Nanobody variants against putative biofilm stress and motility protein A

The binder covers a mixed surface on putative biofilm stress and motility protein A from Enterobacteriaceae. A short loop leads into a helix that presents a leucine, an aspartate and a valine. Alongside lie a strand rich in small residues, a second loop and a tryptophan. The binder is a nanobody (VHH), and residues are numbered sequentially along each chain, not by an antibody scheme. Every structure and binding outcome here is computed, not measured.

Target sequence: MKSTTLLALVFFSTLSLSVQAAQQIDQEQAAQRQSVGVVSVSNQSGSLDDVVRALDSKATKAGASYFRIVSAGTPADSSHWRGSAEIYR

Starting binder: QVQLQESGGGLVQAGGSLRLSCAASGSISSVDDATWYRQAPGKQREWVATMSRSGYKVYASSVEGRFTLSRDNAKNTVYLQMNSLKPEDTAVYYCNLQLGSKRYWGQGTQVTVSS

This is the structural model for those sequences.
């Protein structure tokens, strides 16, 4: 009579999905990349650097590796910004 | 406490150039945005251009390609180089510095562009 003990090693690998923040690039760096869309903000409060951070966040959530600011602006004396960025793989 | 002095305005022919200066006095350790506004007689004040602390520059579409922001941190001064001026650019130009929730304004400098 043979007793075979099967030792099952259960590996619990936790797969951590890290979202890499998209990197801002200029027009020369973007020239050889394919655009995969546009992200925008339309009532961003704060400074212009806050607008850039909001566009980066949207590009990152869209799965882009890169973004390029293509427009930004604000009404007279307003801290409410609009802006858009082209996003790239 | 920050005090601003604009200079460099004046009368110029259409197609000409002016450079506006915004000199800050007092202690400026970190400015978030440096902005130029303008106001023509009988009109609302209009945003012209902003330079961020990180050095991003954005311009109103009416001036893009003609106006250029720069700054000299050693002199605590922000510049607006205005080229290819048009009569529509005639206005009082105001400098504004933003530090957190505070905004500091200059008294303005007149720019007049004759046709």
């Amino acid at each position: 009579m043979k007793s075979t003990t099967l030792l099952a090693l259960v590996f619990f690998s936790t797969l951590s999905l890290s979202v890499q923040a998209a990197q801002q690039i200029d027009q020369e760096q973007a020239a050889q990349r394919q655009s995969v869309g546009v992200v925008s903000v339309s009532n961003q409060s704060g400074s212009l650097d806050d607008v850039v951070r909001a566009l980066d966040s949207k590009a990152t959530k869209a799965g882009a590796s890169y973004f390029r600011i293509v427009s930004a602006g604000t009404p007279a004396d307003s801290s409410h910004w609009r802006g858009s960025a082209e996003i790239y793989r | 406490q920050v005090q601003l002095q604009e200079s460099g305005g004046g009368l110029v022919q259409a197609g000409g150039s002016l450079r506006l200066s915004c000199a800050a006095s007092g202690s400026i350790s970190s400015v978030d945005d440096a902005t130029w506004y303008r106001q023509a007689p009988g009109k609302q004040r209009e945003w012209v251009a902003t330079m961020s602390r990180s050095g991003y520059k954005v311009y109103a579409s009416s001036v893009e390609g003609r106006f250029t922001l720069s700054r000299d941190n050693a002199k605590n001064t922000v510049y607006l180089q205005m080229n290819s001026l048009k009569p529509e650019d005639t206005a009082v130009y105001y400098c504004n510095l933003q530090l957190g929730s505070k905004r500091y304004w200059g008294q303005g400098t007149q720019v007049t562009v004759s046709s």

In the starting model, binder Asp33 in CDR1 and Thr50, Ser52, Tyr56 and Val58 in CDR2 gather around target Leu48. Binder Ser52 and Ser54 hydrogen-bond to target Asp49, while framework residues Tyr37, Trp47 and Trp105 rest against target Ala76, Gly73 and Asp77, respectively. This design is the initial running best.

1. Binder Tyr56 to Phe and Val58 to Ile. Predicted affinity for the target, with the running best as reference, decreases sharply. Before the mutations, Tyr56 lies against target Gln24, Leu48 and Val52, and Val58 against target Leu48 and Ala72. The changes are chemically modest, removing a hydroxyl and adding a carbon, yet the variant cannot be placed reliably on the target. There are therefore no new contacts to explain the loss, and the starting design stays.

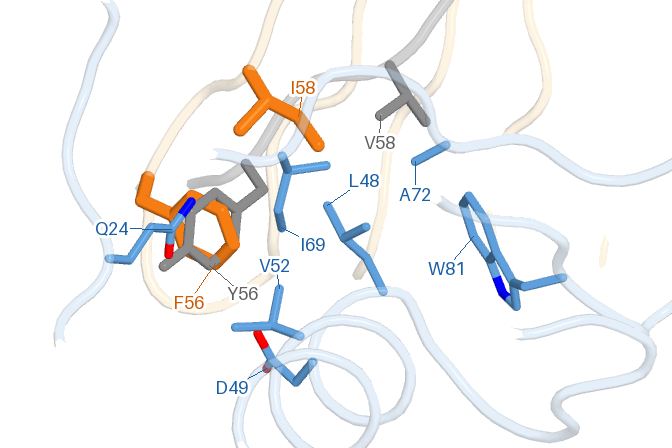
Binder Tyr56 to Phe and Val58 to Ile, with old side chains in gray, new ones in orange, and target residues including Gln24, Leu48, Val52 and Ala72 in blue. In every panel, a dashed line is a polar contact in that particular model; the text follows the consensus of the predictions, so the two can differ.

2. Binder Ser52 to Arg and Tyr59 to Glu. Under these mutations, modelled affinity goes down steeply. Ser52 touches target Leu48 and hydrogen-bonds to target Asp49, whereas Tyr59 has no consistent contact. The variant has no dependable binding mode. Arginine could in principle pair with the aspartate, but it may be too long for the space that serine occupies. The glutamate may also contribute, and neither mutation is kept.

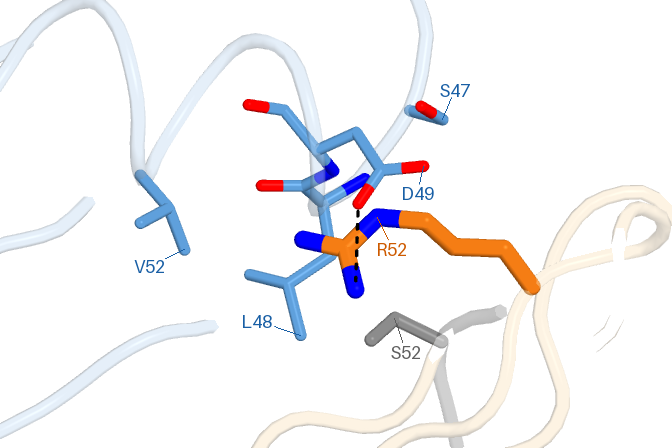
Binder Ser52 to Arg beside target Ser47, Leu48, Asp49 and Val52.

3. Binder Asp33 to Trp and Arg103 to Ser: a much worse predicted binder. Asp33 sits against target Ser47 and Leu48 and hydrogen-bonds to the Leu48 backbone. Arg103, in CDR3, only grazes target Asp77, Ser78 and Ser79. No trustworthy complex emerges for the variant. A carboxylate suits the exposed backbone amides at the start of a helix, and tryptophan cannot accept such a bond, which may account for part of the loss. The running best is unchanged.

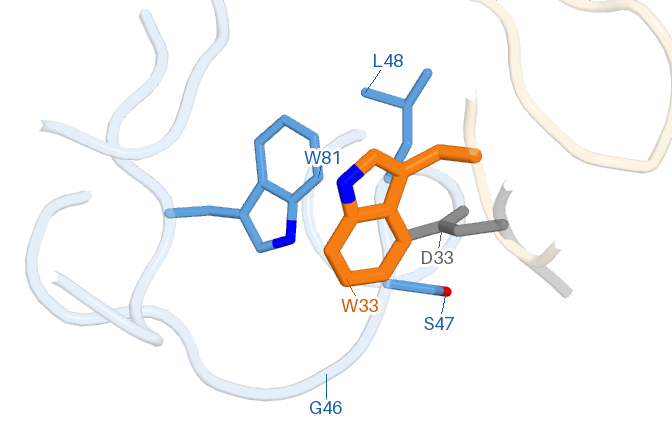
Binder Asp33 to Trp with target Gly46, Ser47, Leu48 and Trp81.

4. Binder Lys57 to Thr and Arg103 to Lys. Relative to the running best, predicted affinity increases. Position 57 in CDR2 makes no lasting contact with either side chain. At position 103, arginine's glancing approach to the target loop gives way to a hydrogen bond from lysine to the backbone of target Ser78. The compact ammonium group may fit a loop carbonyl better than the broad guanidinium does, although the effects of the two mutations cannot be separated. Both are carried forward.

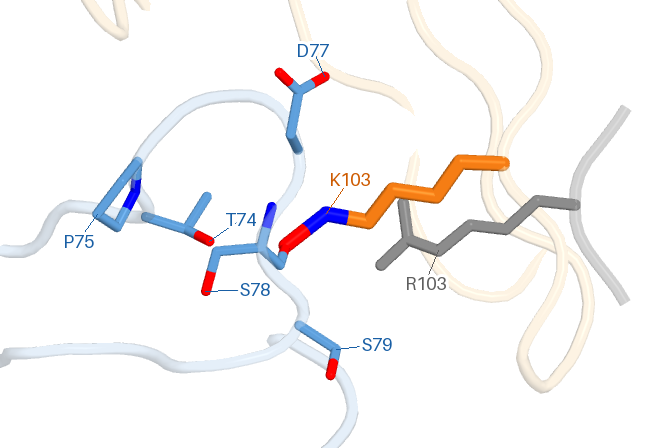
Binder Arg103 to Lys near target Thr74, Pro75, Asp77, Ser78 and Ser79.

5. Binder Ala34 to Val. Under this mutation, computed affinity goes up. This CDR1 position has no regular contact with the target before or after. Elsewhere, binder Tyr56 gains packing against target Ile69, and the backbone of binder Ser54 loses its hydrogen bond to target Asp49. The benefit appears indirect, perhaps because the larger side chain adjusts how the binding loops sit. Val34 joins the running best.

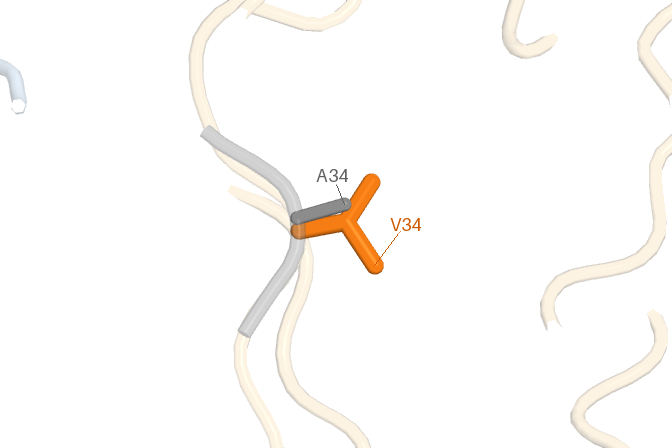
Binder Ala34 to Val, with no target residue near enough to be drawn.

6. Binder Thr50 to Met and Ser52 to Phe: a far weaker binder in the prediction. Thr50 fits against target Leu48 and Trp81, and Ser52 contacts target Leu48 and Asp49. With both enlarged, the model finds no convincing placement. Crowding around the leucine is a plausible cause, as is the loss of the hydroxyl that bonds to the aspartate. The variant is dropped.

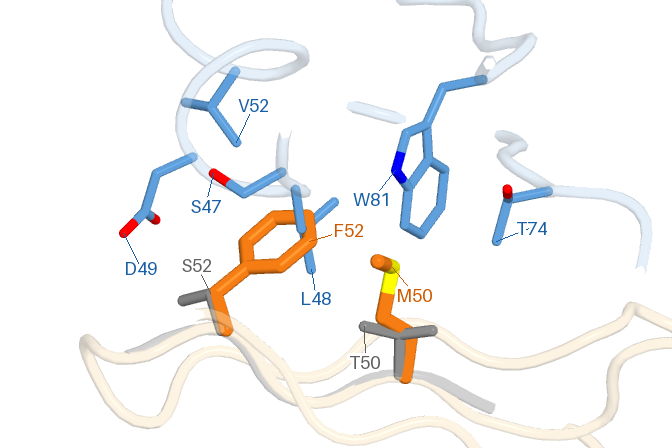
Binder Thr50 to Met and Ser52 to Phe, overlaid on the earlier design's pose, with target Leu48, Asp49 and Trp81 among the residues shown.

7. Binder Asp33 to Glu and Ser52 to Ala. Expected affinity decreases greatly against the running best. The original residues hydrogen-bond to the target's Leu48 backbone and Asp49, respectively, and the variant's position on the target is uncertain. Glutamate keeps the charge but carries it one carbon farther out, while alanine stays small but has no hydroxyl. Either could disturb the polar grip on the helix, and neither is retained.

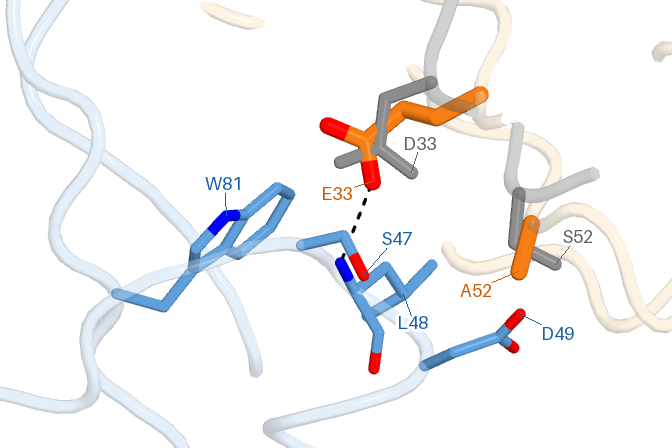
Binder Asp33 to Glu and Ser52 to Ala with target Ser47, Leu48, Asp49 and Trp81.

8. Binder Ser52 to Gly and Arg53 to Gln. With these CDR2 mutations, predicted affinity goes down markedly. Gly52 lacks serine's hydrogen bond to target Asp49 and only brushes target Leu48. Gln53 gives up arginine's faint contact with the same aspartate, and binder Tyr37 comes away from target Pro75. Smallness alone does not seem sufficient at position 52, though removing a positive charge near the aspartate may matter too. The running best stands.

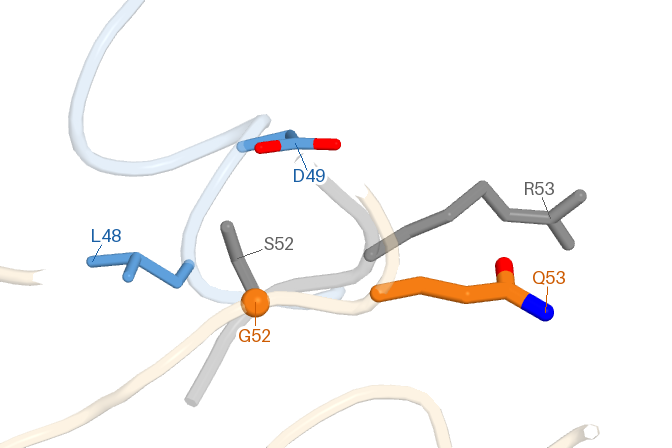
Binder Ser52 to Gly and Arg53 to Gln beside target Leu48 and Asp49.

9. Binder Thr50 to Ser and Ser54 to Val: a much poorer binder, as modelled. Ser50 still meets target Leu48 but loses target Trp81, and Val54 cannot make serine's side-chain hydrogen bond to target Asp49. The binder shifts. Its Asp33 reaches target Trp81, its Trp47 reaches target Ser71, and its Glu64 bonds to the backbone of target Gln27. Meanwhile, binder Tyr37 leaves target Pro75 and Ala76, and binder Arg45 also leaves Ala76. The new contacts apparently do not repay the losses, and the variant is set aside.

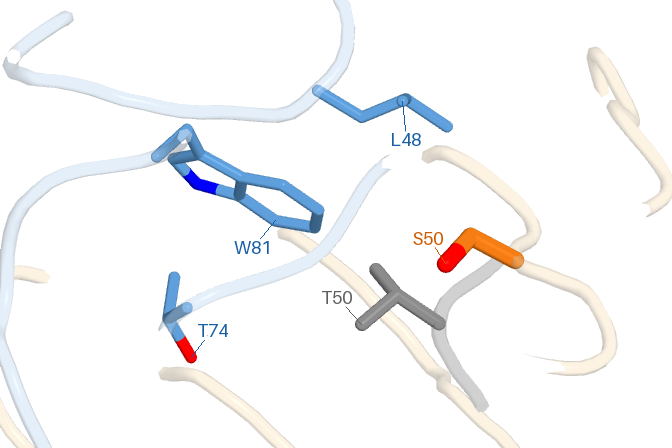
Binder Thr50 to Ser with target Leu48, Thr74 and Trp81.

10. Binder Thr50 to Ser and Ser54 to Tyr. Compared with the running best, computed affinity decreases sharply. Ser50 again loses target Trp81. Tyr54 has a hydroxyl but hardly meets target Asp49, probably because the ring holds that group too far out. Binder Asp33, Arg45 and Trp47 pick up contacts, while binder Tyr37 loses target Pro75 and Ala76, and binder Ser52 loses target Leu48. Since Ser50 is shared with the previous variant, the loss cannot be assigned to position 54 alone. Neither mutation is kept.

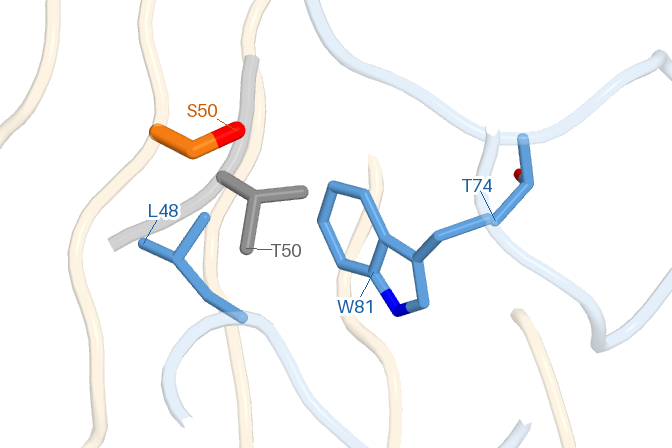
Binder Thr50 to Ser in this variant, alongside target Leu48, Thr74 and Trp81.

11. Binder Ser52 to Leu and Ser54 to Gly. Under this pair, modelled affinity goes down a long way. Both serines hydrogen-bond to target Asp49 in the running best, and the variant yields no reliable complex. Neither replacement offers a side-chain donor, so the carboxylate would probably be left short of partners at the interface. Both serines stay.

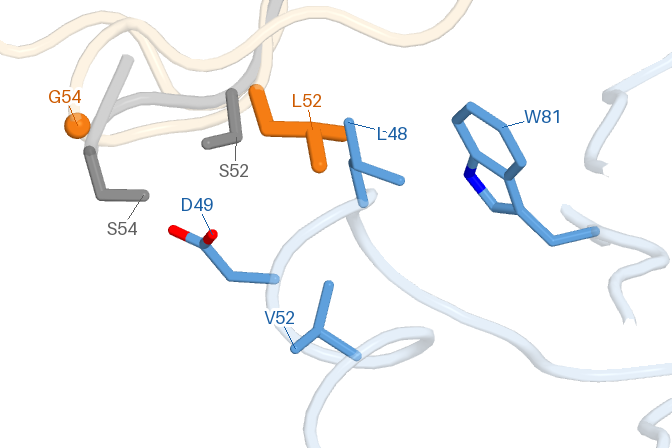
Binder Ser52 to Leu and Ser54 to Gly, superimposed on the earlier design's pose, with target Leu48, Asp49, Val52 and Trp81.

12. Binder Arg53 to Lys and Gln98 to Phe: a better predicted binder. Lys53 preserves the positive charge and the marginal contact with target Asp49. In CDR3, Gln98 only skims target Gly46 and Ser47, whereas Phe98 packs against both. Glycine leaves the backbone exposed, which may give the flat ring a good resting surface. Binder Lys103 also gains a hydrogen bond to the backbone of target Pro75. The ring is the more visible change, but its effect is not isolated. Both mutations enter the running best.

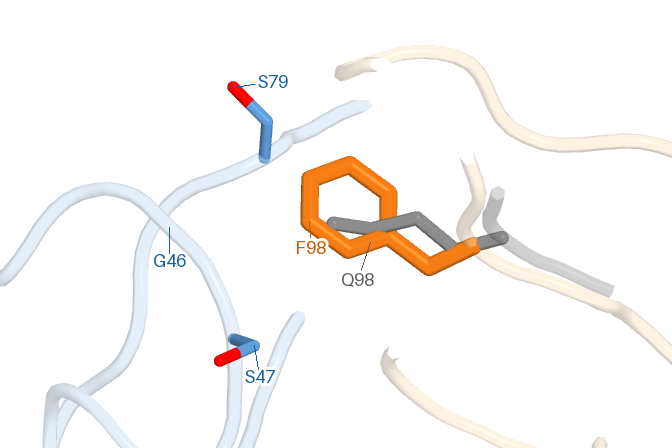
Binder Gln98 to Phe near target Gly46, Ser47 and Ser79.

13. Binder Asp33 to Glu and Ser52 to Lys. Predicted affinity falls far below that of the running best. Asp33 and Ser52 normally hold the target's Ser47 to Asp49 segment, and their longer replacements give no well-defined binding mode. As with arginine, a positive charge at position 52 brings no evident rescue despite the nearby aspartate. Side-chain length may count for more than charge here. The variant is discarded.

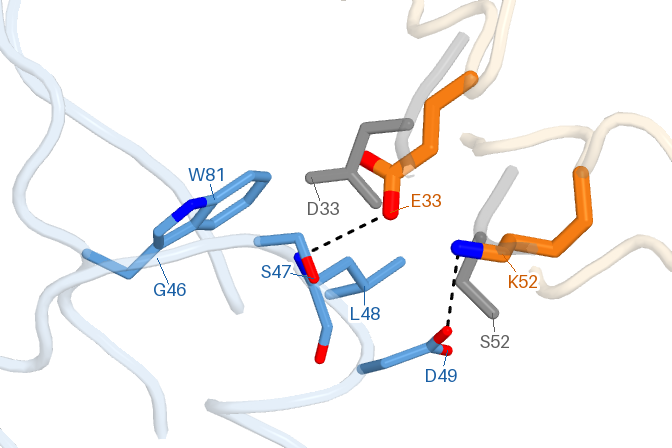
Binder Asp33 to Glu and Ser52 to Lys with target Gly46, Ser47, Leu48, Asp49 and Trp81.

14. Binder Thr50 to Val and Ser54 to Thr. Under these mutations, expected affinity goes down steeply. Val50, similar in shape to threonine, keeps target Leu48 and Trp81. Thr54 loses both the side-chain and backbone hydrogen bonds that Ser54 makes to target Asp49 in the current running best, perhaps because its extra methyl distorts the local geometry. Binder Trp47 and Val58 lose target Trp81, and Trp47 also loses target Thr74. New contacts from binder Asp33, Trp47 and Lys103 do not appear to compensate. The missing hydroxyl at position 50 could also matter, and neither mutation is kept.

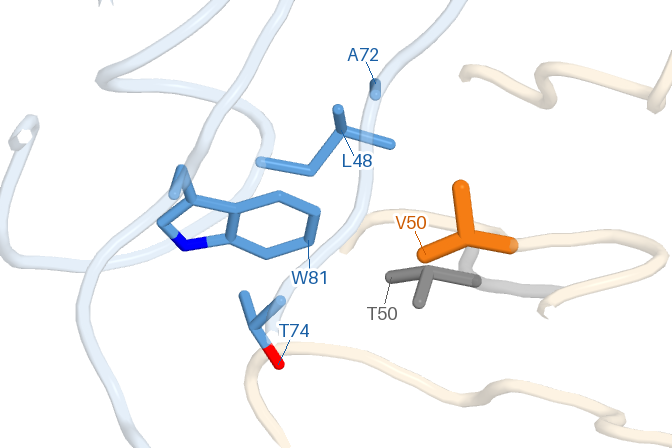
Binder Thr50 to Val beside target Leu48, Ala72, Thr74 and Trp81.

15. Binder Tyr56 to Phe and Val58 to Ile: a better binder, by prediction. Phe56 keeps target Leu48 and Val52 and contacts target Ile69 in place of Gln24. Ile58 keeps target Leu48 and Ala72, gives up target Trp81, and adds target Ile69 and Ser71. The more hydrophobic pair seems to suit the nonpolar patch spanning helix and strand. These same mutations fare very badly in variant 1, so their value depends on the background, which may now hold the binder in a position to use them. Both are carried forward.

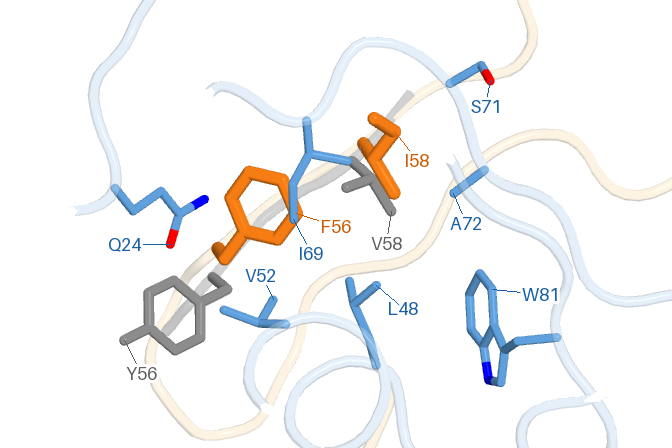
Binder Tyr56 to Phe and Val58 to Ile with target residues including Leu48, Val52, Ile69, Ser71 and Ala72.

16. Binder Lys103 to Gln. Modelled affinity, taking the running best as reference, decreases greatly. Lysine hydrogen-bonds to the backbone of target Pro75 and Ser78, while glutamine makes only fleeting contact with target Asp77, Ser78 and Ser79. Binder Tyr37 also loses its bond to the target Thr74 backbone and its packing against target Pro75, although binder Trp105 gains target Asp77. This single mutation isolates the position and suggests that lysine's reach and charged tip help secure the loop. Lys103 stays.

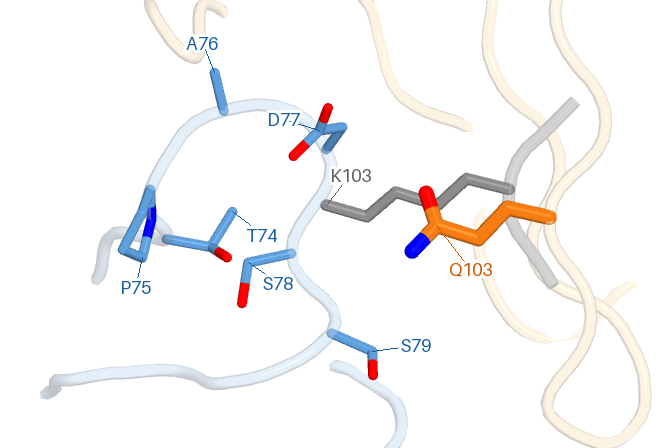
Binder Lys103 to Gln beside target residues Thr74 through Ser79.

17. Binder Asp33 to Ser. Under this mutation, predicted affinity goes down sharply. Aspartate lies against target Ser47 and Leu48 and bonds to the Leu48 backbone. With serine, the binder has no reliable placement, and no second mutation shares responsibility. Serine is probably too short, and without a charge too weak an acceptor, to stand in for the carboxylate. Asp33 is retained.

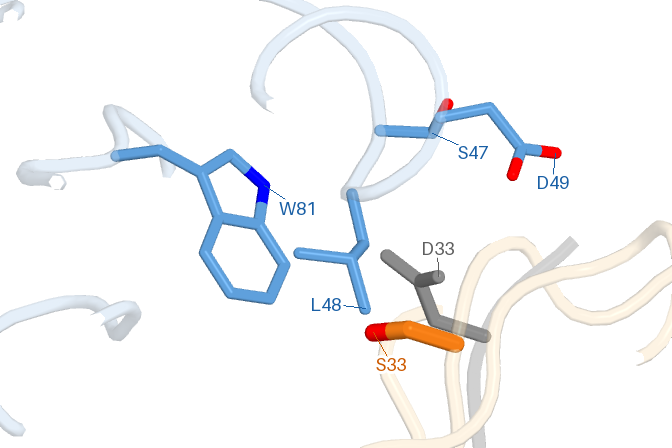
Binder Asp33 to Ser with target Ser47, Leu48, Asp49 and Trp81.

The best design overall is variant 15. It carries Ala34 to Val, Arg53 to Lys, Tyr56 to Phe, Lys57 to Thr, Val58 to Ile, Gln98 to Phe and Arg103 to Lys. It is predicted to be a far better binder than the starting design, and its interface is modelled with confidence.

Final binder: QVQLQESGGGLVQAGGSLRLSCAASGSISSVDDVTWYRQAPGKQREWVATMSKSGFTIYASSVEGRFTLSRDNAKNTVYLQMNSLKPEDTAVYYCNLFLGSKKYWGQGTQVTVSS

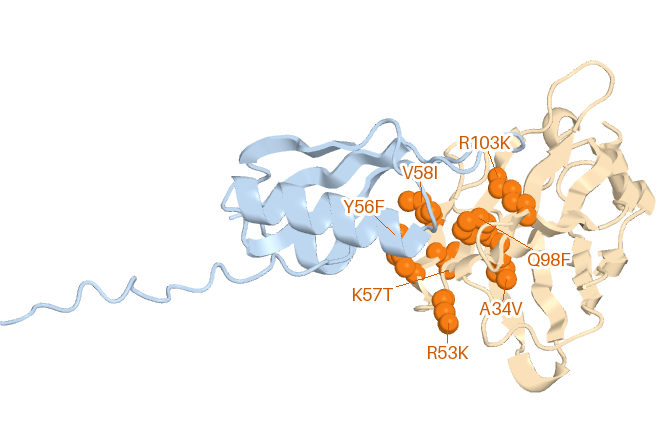
The whole final complex, with the target in pale blue, the binder in pale orange, and side chains that differ from the start as orange spheres.

Against this target, the predictions favor short polar side chains at the start of the helix. Binder Asp33 bonds to the backbone of target Leu48, binder Ser52 and Ser54 bond to target Asp49, and binder Thr50 fits against target Leu48 and Trp81. Around this core they favor hydrophobic packing, with binder Phe98 over target Gly46 and Ser47 and, once the other mutations are present, binder Phe56 and Ile58 across target Leu48 and Ile69. Valine at binder position 34 appears to help indirectly. The target loop from Thr74 to Ser78 is best served by lysine at binder position 103, supported by framework Tyr37, Arg45, Trp47 and Trp105.

The predictions argue most directly against serine at binder position 33 and glutamine at 103. They also disfavor every variant that changes binder Asp33, Thr50, Ser52 or Ser54, whether by adding bulk, trimming the side chain or removing a hydroxyl, although the last three positions are only ever changed as part of a pair.